Side-chain changes in a minibinder against a bacterial ribbon-helix-helix antitoxin domain

A tyrosine on one of the target's helices lay against an asparagine, an arginine and an alanine of the starting binder. The target was the antitoxin component of a bacterial toxin-antitoxin system, a ribbon-helix-helix domain protein, and the 84-residue binder met it mainly through its first and third helices. All structures and outcomes here came from computational prediction, and real binding may differ.

Target sequence: MDKKKQMIEYMVQDLIEIISETQNLEYENAMNLLYNSEIYNKLLDIETGLYRESPAYVYGLLQDEFNFGHIIQAEM

Starting binder: MSEVLRRLFKALNNKDYSEVEKLIKELEEEVKKLPKSKKNIARAIYGVIVRLEYILESEEITEEDRENLKKAIKIGRKVVELLQ

In silico complex, binder last:
Amino acid sequence: MDKKKQMIEYMVQDLIEIISETQNLEYENAMNLLYNSEIYNKLLDIETGLYRESPAYVYGLLQDEFNFGHIIQAEM
Amino acid sequence: MSEVLRRLFKALNNKDYSEVEKLIKELEEEVKKLPKSKKNIARAIYGVIVRLEYILESEEITEEDRENLKKAIKIGRKVVELLQ
């Protein structure tokens, strides 16, 4: 199994848990927010390296997207 | 559905692989009642399968846990197919 693919899936599940807890959302709703986000597309793109970052860092990017409607791209 | 998924993620985090197998079987029964267009549920279950396959390759687990994971993977793949 590709280690990068596994790291991506661990990140995805961590983010779903963080979204659910932080925004008080059911898991299905937290999943919808994540899977429809631009951050999710970037996470799948190995070239971005986001799968190597902490869940907290990636969640910060996700919060920016939720608040501003787009990714704050200064470090991507 | 959200409750079963929440319990599944919790069981994975706790390395409770017999509970993982049980919950994936519960998901199969719930998915049979759903319309095919539940793409996000299929994506989440696929992600679980990826994690389980990695565990089989990389973790030292009991033979019982190994069998539970193999069953869970087989059922999980069936669930993804049902949602396509």
């Amino acid at each position: 199994m590709d280690k990068k693919k596994q790291m991506i899936e661990y990140m995805v599940q961590d983010l779903i848990e963080i979204i659910s807890e932080t925004q008080n959302l059911e898991y299905e709703n937290a999943m919808n927010l994540l899977y429809n986000s631009e951050i999710y597309n970037k996470l799948l793109d190995i070239e971005t390296g986001l799968y190597r970052e902490s869940p907290a860092y990636v969640y910060g990017l996700l919060q920016d997207e939720f608040n501003f409607g787009h990714i704050i791209q200064a470090e991507m | 559905m959200s409750e079963v998924l929440r319990r599944l993620f919790k069981a994975l985090n706790n390395k409770d692989y017999s509970e993982v197998e049980k919950l994936i079987k519960e998901l199969e029964e719930e998915v049979k009642k759903l319309p095919k267009s539940k793409k996000n549920i299929a994506r989440a279950i696929y992600g679980v399968i990826v994690r389980l396959e990695y565990i089989l390759e990389s973790e030292e687990i009991t033979e019982e846990d190994r069998e539970n994971l193999k069953k869970a993977i087989k059922i999980g793949r069936k669930v993804v197919e049902l949602l396509q």

Each trial made one change to the incumbent, the best binder so far, and was compared with it.

(1) R43E reversed the charge of the binder's Arg43, a third-helix residue that rested on the target's Tyr35. The variant was predicted to bind more weakly and had no dependable docked structure. The shorter, acidic side chain may have suited the ring poorly and been repelled by the target's nearby Glu9.

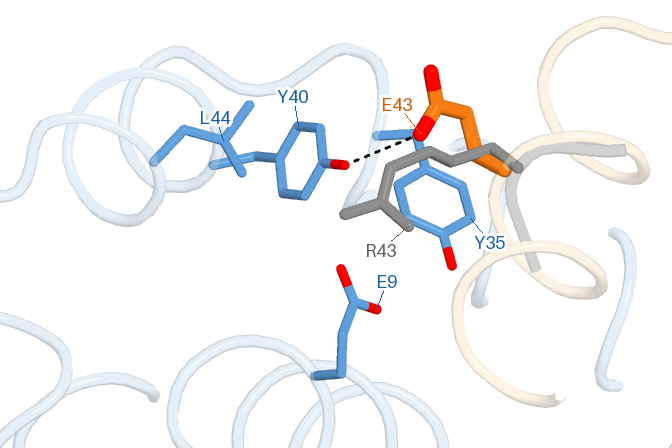
R43E near the target's Glu9, Tyr35, Tyr40 and Leu44, with the old side chain gray, the new one orange and target residues blue. The close-ups each come from a single predicted structure, whose polar contacts are dashed; the discussion ignores those that don't recur across predictions.

(2) R43Y placed an aromatic ring where the same arginine met the target's Tyr35. This was computed to be unfavorable, and the binder could not be positioned reliably. Tyrosine offered packing surface, but apparently could not stand in for a flexible, positively charged side chain.

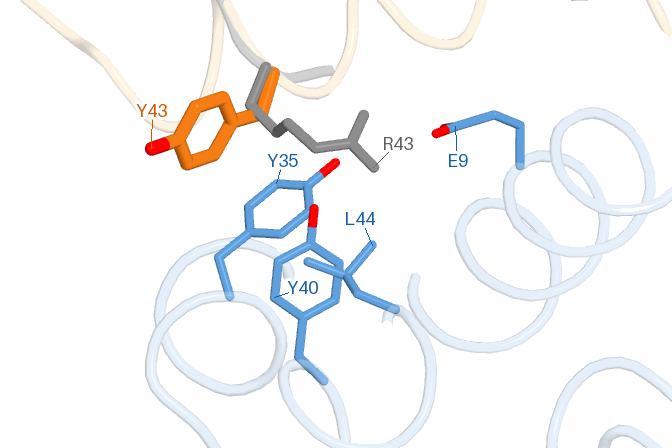
R43Y with the target's Glu9, Tyr35, Tyr40 and Leu44.

(3) G47N added a side chain to the third helix where glycine only grazed the target's Glu9 and Gln13. Binding was predicted to weaken, and the arrangement of the complex became uncertain. The helices may have approached too closely here to accommodate asparagine.

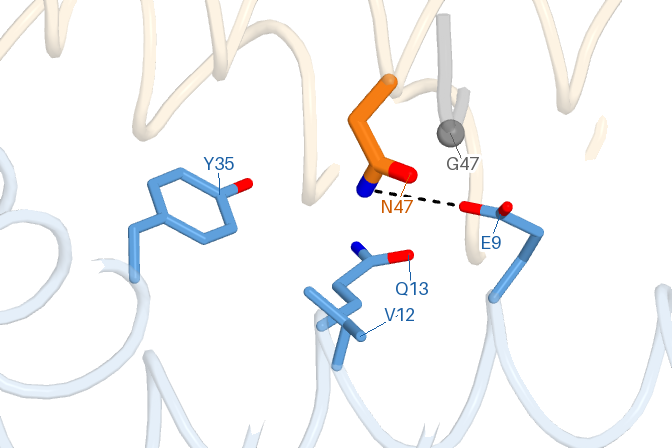
G47N with the target's Glu9, Val12, Gln13 and Tyr35.

(4) Y46F removed the hydroxyl from the binder's Tyr46, which lay along the target's Lys5 and hydrogen-bonded to it. The variant was predicted to bind more weakly. No trustworthy complex emerged, but retaining the ring was insufficient, suggesting that the hydroxyl mattered.

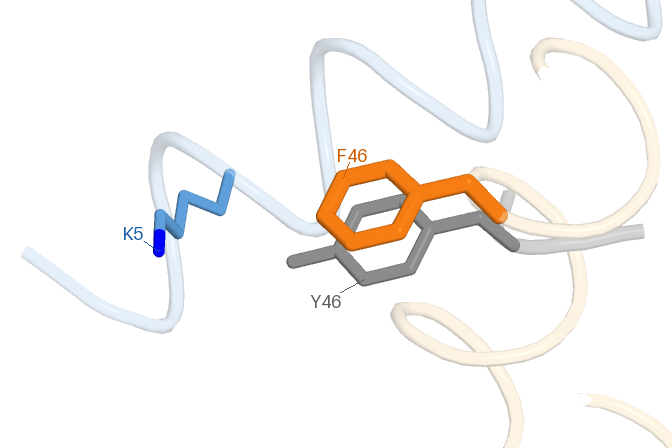
Y46F beside the target's Lys5.

(5) Y54I substituted a branched aliphatic residue for a third-helix tyrosine that covered the target's Met1 and Gln6. The change was computed to be unfavorable and left the docking unresolved. Isoleucine probably lacked the reach and broad face needed to span those residues.

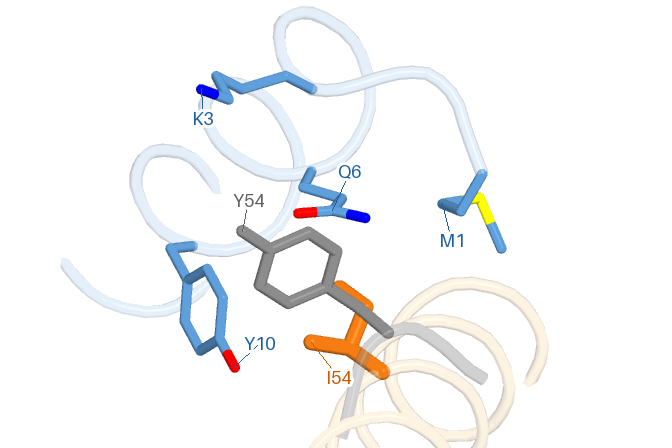
Y54I with the target's Met1, Lys3, Gln6 and Tyr10.

(6) S58F enlarged a serine at the end of the binder's third helix that had no consistent contact with the target. It was predicted to strengthen binding and entered the incumbent. Phe58 settled against the target's Met1, plausibly extending the nonpolar cover over that flexible, hydrophobic side chain.

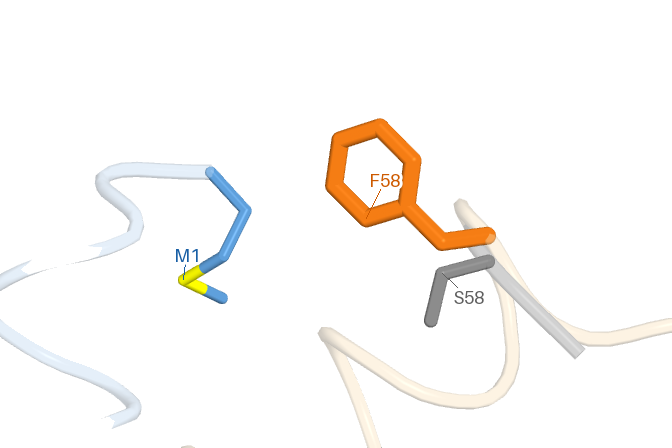
S58F beside the target's Met1.

(7) R43H changed the binder's Arg43, which in the new incumbent formed a salt bridge with the target's Glu9, lay against Tyr35 and Tyr40, and hydrogen-bonded to Tyr40. The variant was predicted to bind far more weakly, with no credible placement. Histidine, shorter and mostly neutral, was presumably unable to serve both the acid and the rings.

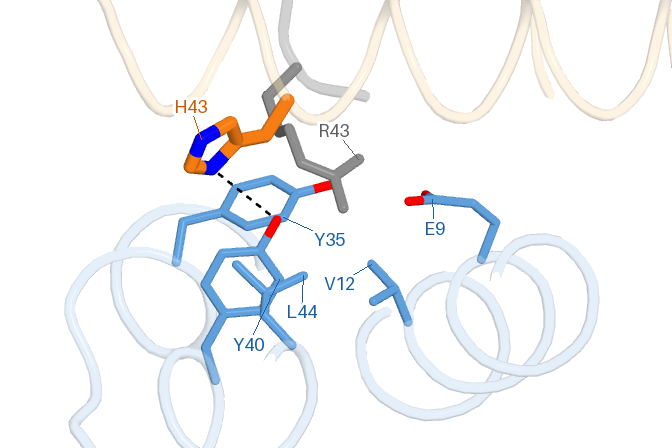
R43H with the target's Glu9, Val12, Tyr35, Tyr40 and Leu44.

(8) R43N put a small amide in place of that arginine, the partner of the target's Glu9, Tyr35 and Tyr40. This was computed to be strongly unfavorable, and the binding geometry remained in doubt. Hydrogen-bonding capacity without length or charge seemed inadequate.

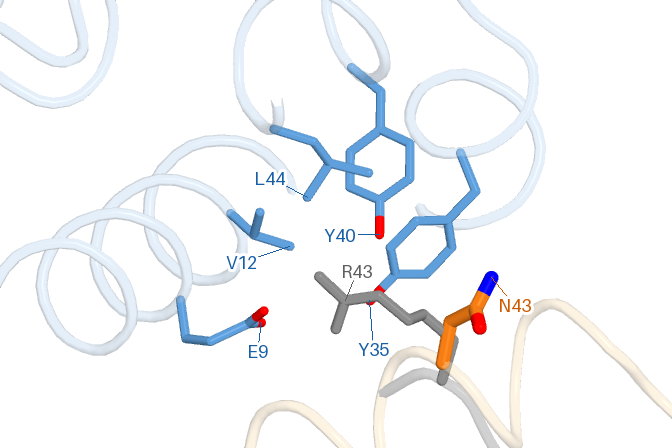
R43N with the target's Glu9, Val12, Tyr35, Tyr40 and Leu44.

(9) A44R lengthened a third-helix alanine that lightly brushed the target's Met31 and Tyr35. It was predicted to weaken binding and yielded no reliable complex. Arginine may have been too bulky, or too polar, for this hydrophobic spot.

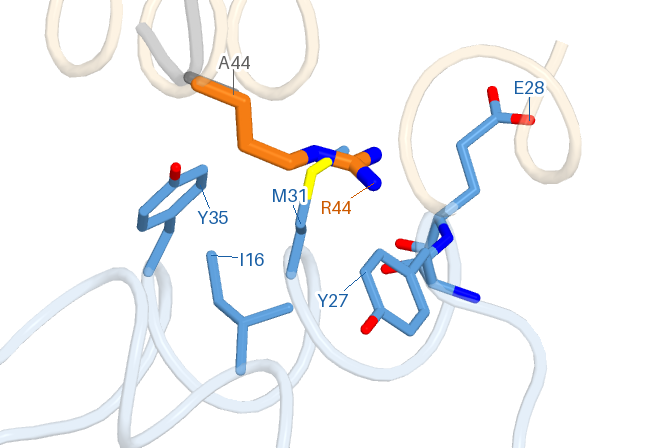
A44R laid onto the earlier design's pose, with the target's Ile16, Tyr27, Glu28, Met31 and Tyr35.

(10) E59S removed an acid from the loop after the binder's third helix, where it made marginal contact with the target's Tyr10. The variant was predicted to bind more tightly and became the incumbent. Ser59 had no persistent partner. Elsewhere, the binder's Asn13 gained a hydrogen bond to the target's Gln13 and Tyr54 reached Lys3, while Arg51 stopped packing against Gln13. The benefit may have been indirect, perhaps through less negative charge near an acidic target.

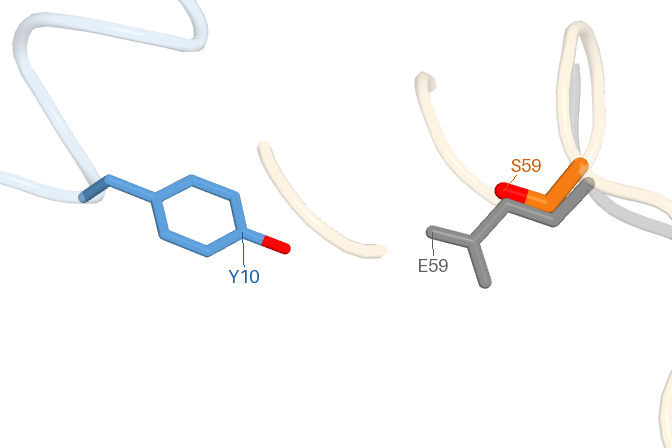
E59S beside the target's Tyr10.

(11) S2V replaced a first-helix serine that touched the target's Glu26 and hydrogen-bonded to the backbone of Glu28. The predicted result was much weaker binding. Val2 leaned on the target's Tyr27 without that bond, and the binder's Ile41 lost contact with Glu28. Nonpolar packing was probably a poor exchange for a polar link to the backbone.

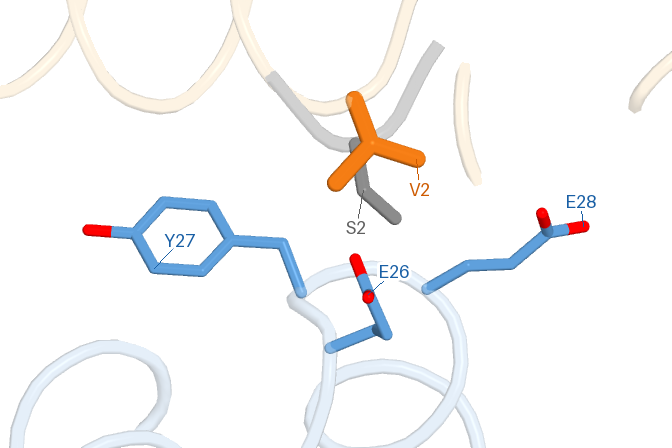
S2V with the target's Glu26, Tyr27 and Glu28.

(12) Y54A truncated the binder's Tyr54, which now spanned the target's Met1, Lys3 and Gln6. The change was computed to be unfavorable. Ala54 retained only Gln6. The binder's Ala44 gained packing on Tyr35 and its Gly47 backbone bonded to Gln13, but Asn13 lost its bond to Gln13 and Arg51 its packing on Glu9. As with isoleucine, the missing ring was the likely cause.

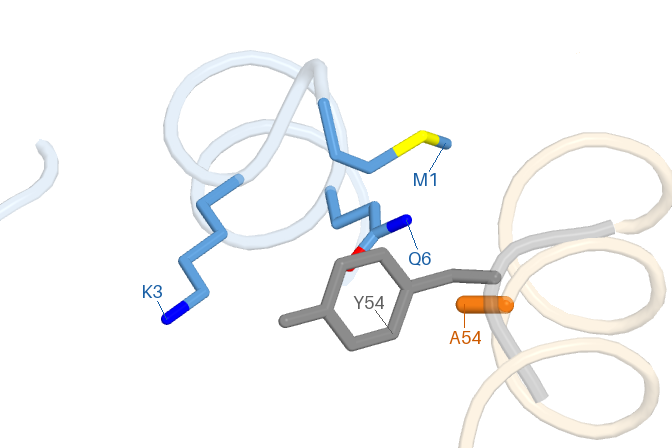
Y54A with the target's Met1, Lys3 and Gln6.

(13) R43I introduced a purely hydrophobic residue where the binder's arginine lay against the target's Tyr35 and Tyr40. It was predicted to weaken binding greatly, and no convincing docking was found. Together with the earlier replacements, this suggested a need for arginine's combination of length, charge and hydrogen bonding.

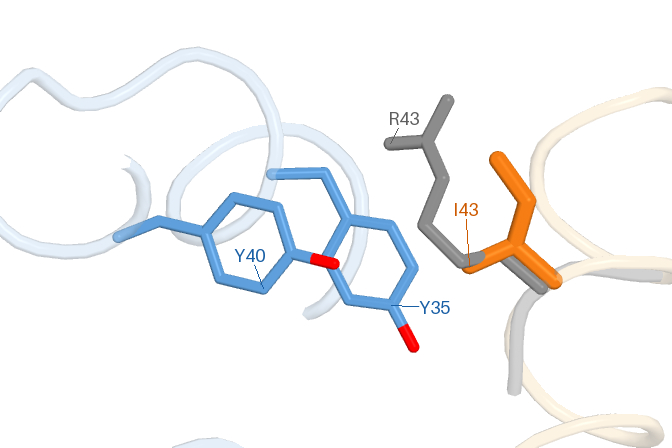
R43I laid onto the earlier design's pose, with the target's Tyr35 and Tyr40.

(14) K38N altered a lysine in the loop before the binder's third helix that formed a salt bridge with the target's Glu28. The change was computed to be favorable and was carried forward. Asn38 scarcely reached Glu28, and the binder's Ala44 lost a backbone hydrogen bond to Tyr35, so the contacts did not explain the gain. Asparagine may have suited the loop's shape.

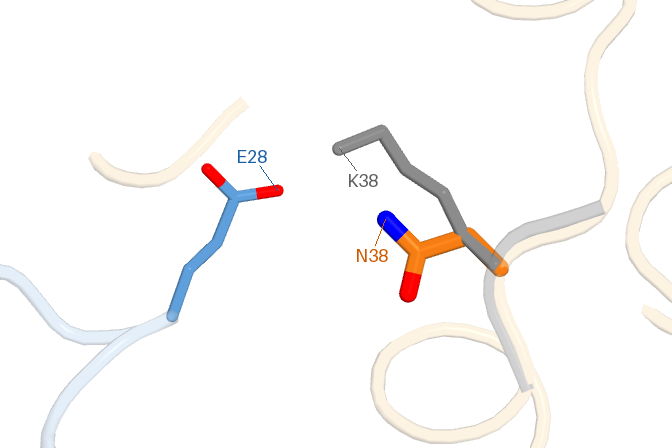
K38N beside the target's Glu28.

(15) I24L exchanged hydrophobic isomers in the binder's second helix, at a position without lasting target contact. Predicted binding was essentially unchanged, and the incumbent stayed. Leucine also remained clear of the target, consistent with a conservative change outside the interface.

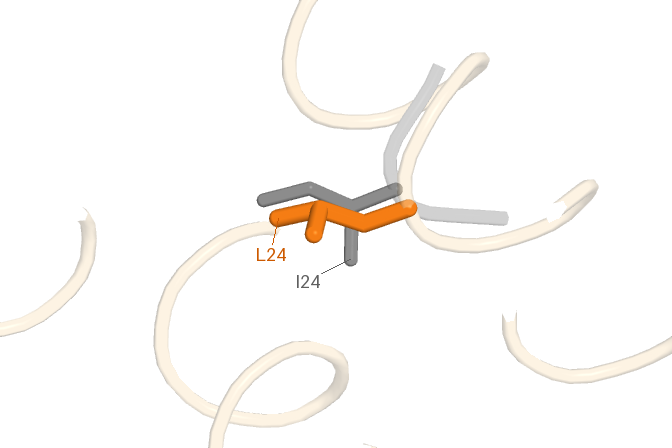
I24L, with no target residue close enough to be drawn.

(16) E53I replaced a third-helix glutamate that lay against the target's Met1. The variant was predicted to bind far more weakly. Ile53 still touched Met1, leaving the loss unexplained by contacts. Glutamate might have complemented the target's positively charged amino terminus, or supported the helix better than a branched residue.

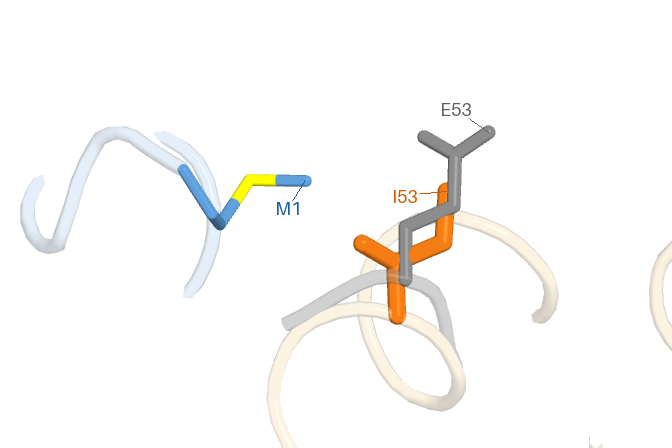
E53I beside the target's Met1.

(17) S2E put an acid in place of the binder's Ser2, which hydrogen-bonded to the backbone of the target's Glu28. It was predicted to strengthen binding greatly and was adopted. Glu2 lay against the target's Glu26 and Tyr27 and bonded to the Tyr27 backbone, despite the like charge of Glu26. The binder's Arg6 gained a hydrogen bond to Ser20, and Asn40 and Ala44 gained packing on Asn32 and Met31, respectively. Leu5 left Met31, Tyr46 stopped packing on Lys5, and Glu57 lost its bond to the Met1 backbone. Unlike valine, glutamate preserved a polar link to the target's backbone, and its greater reach may have reseated the binder.

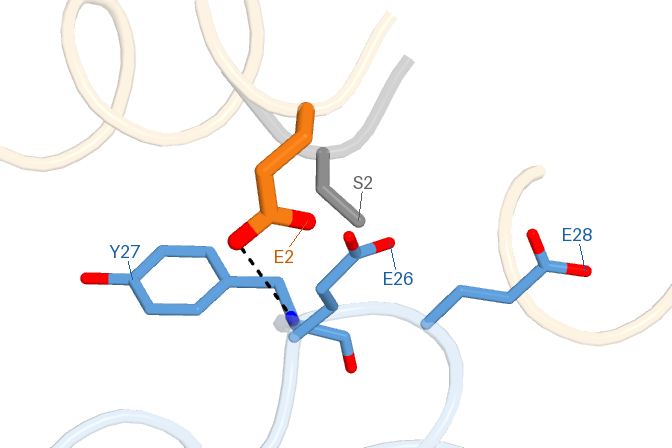
S2E with the target's Glu26, Tyr27 and Glu28.

The best design overall, S2E/K38N/S58F/E59S, was predicted to bind far more tightly than the starting binder, through a confidently modelled interface.

Final binder: MEEVLRRLFKALNNKDYSEVEKLIKELEEEVKKLPKSNKNIARAIYGVIVRLEYILEFSEITEEDRENLKKAIKIGRKVVELLQ

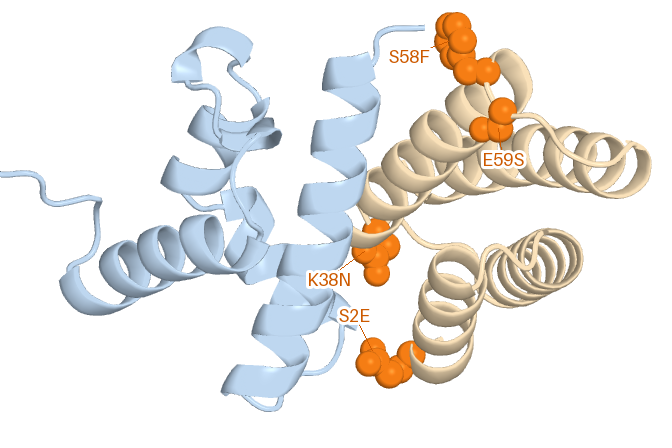
The whole final complex, with the target pale blue, the binder pale orange and side chains differing from the start as orange spheres.

The predictions favored arginine at binder position 43, linking the target's Glu9, Tyr35 and Tyr40; every replacement tried weakened predicted binding. Around the target's amino terminus, they favored aromatic rings at binder positions 54 and 58, glutamate at 53, and a tyrosine at 46 able to bond to Lys5. Position 2 fared best with glutamate reaching the target's backbone at Tyr27. In the binder's loops, serine was preferred at 59 and asparagine at 38, which hydrogen-bonded to the target's Glu28 in the final model. The binder's Arg6, Phe9, Asn13, Asn40, Ile41, Val50 and Arg51 also contributed contacts, but were never varied.

The predictions argued against larger residues in place of the binder's Gly47 and Ala44, though only one was tried at each. They also disfavored removing the ring at 54 and placing branched hydrophobic residues at the polar positions 2, 43 and 53.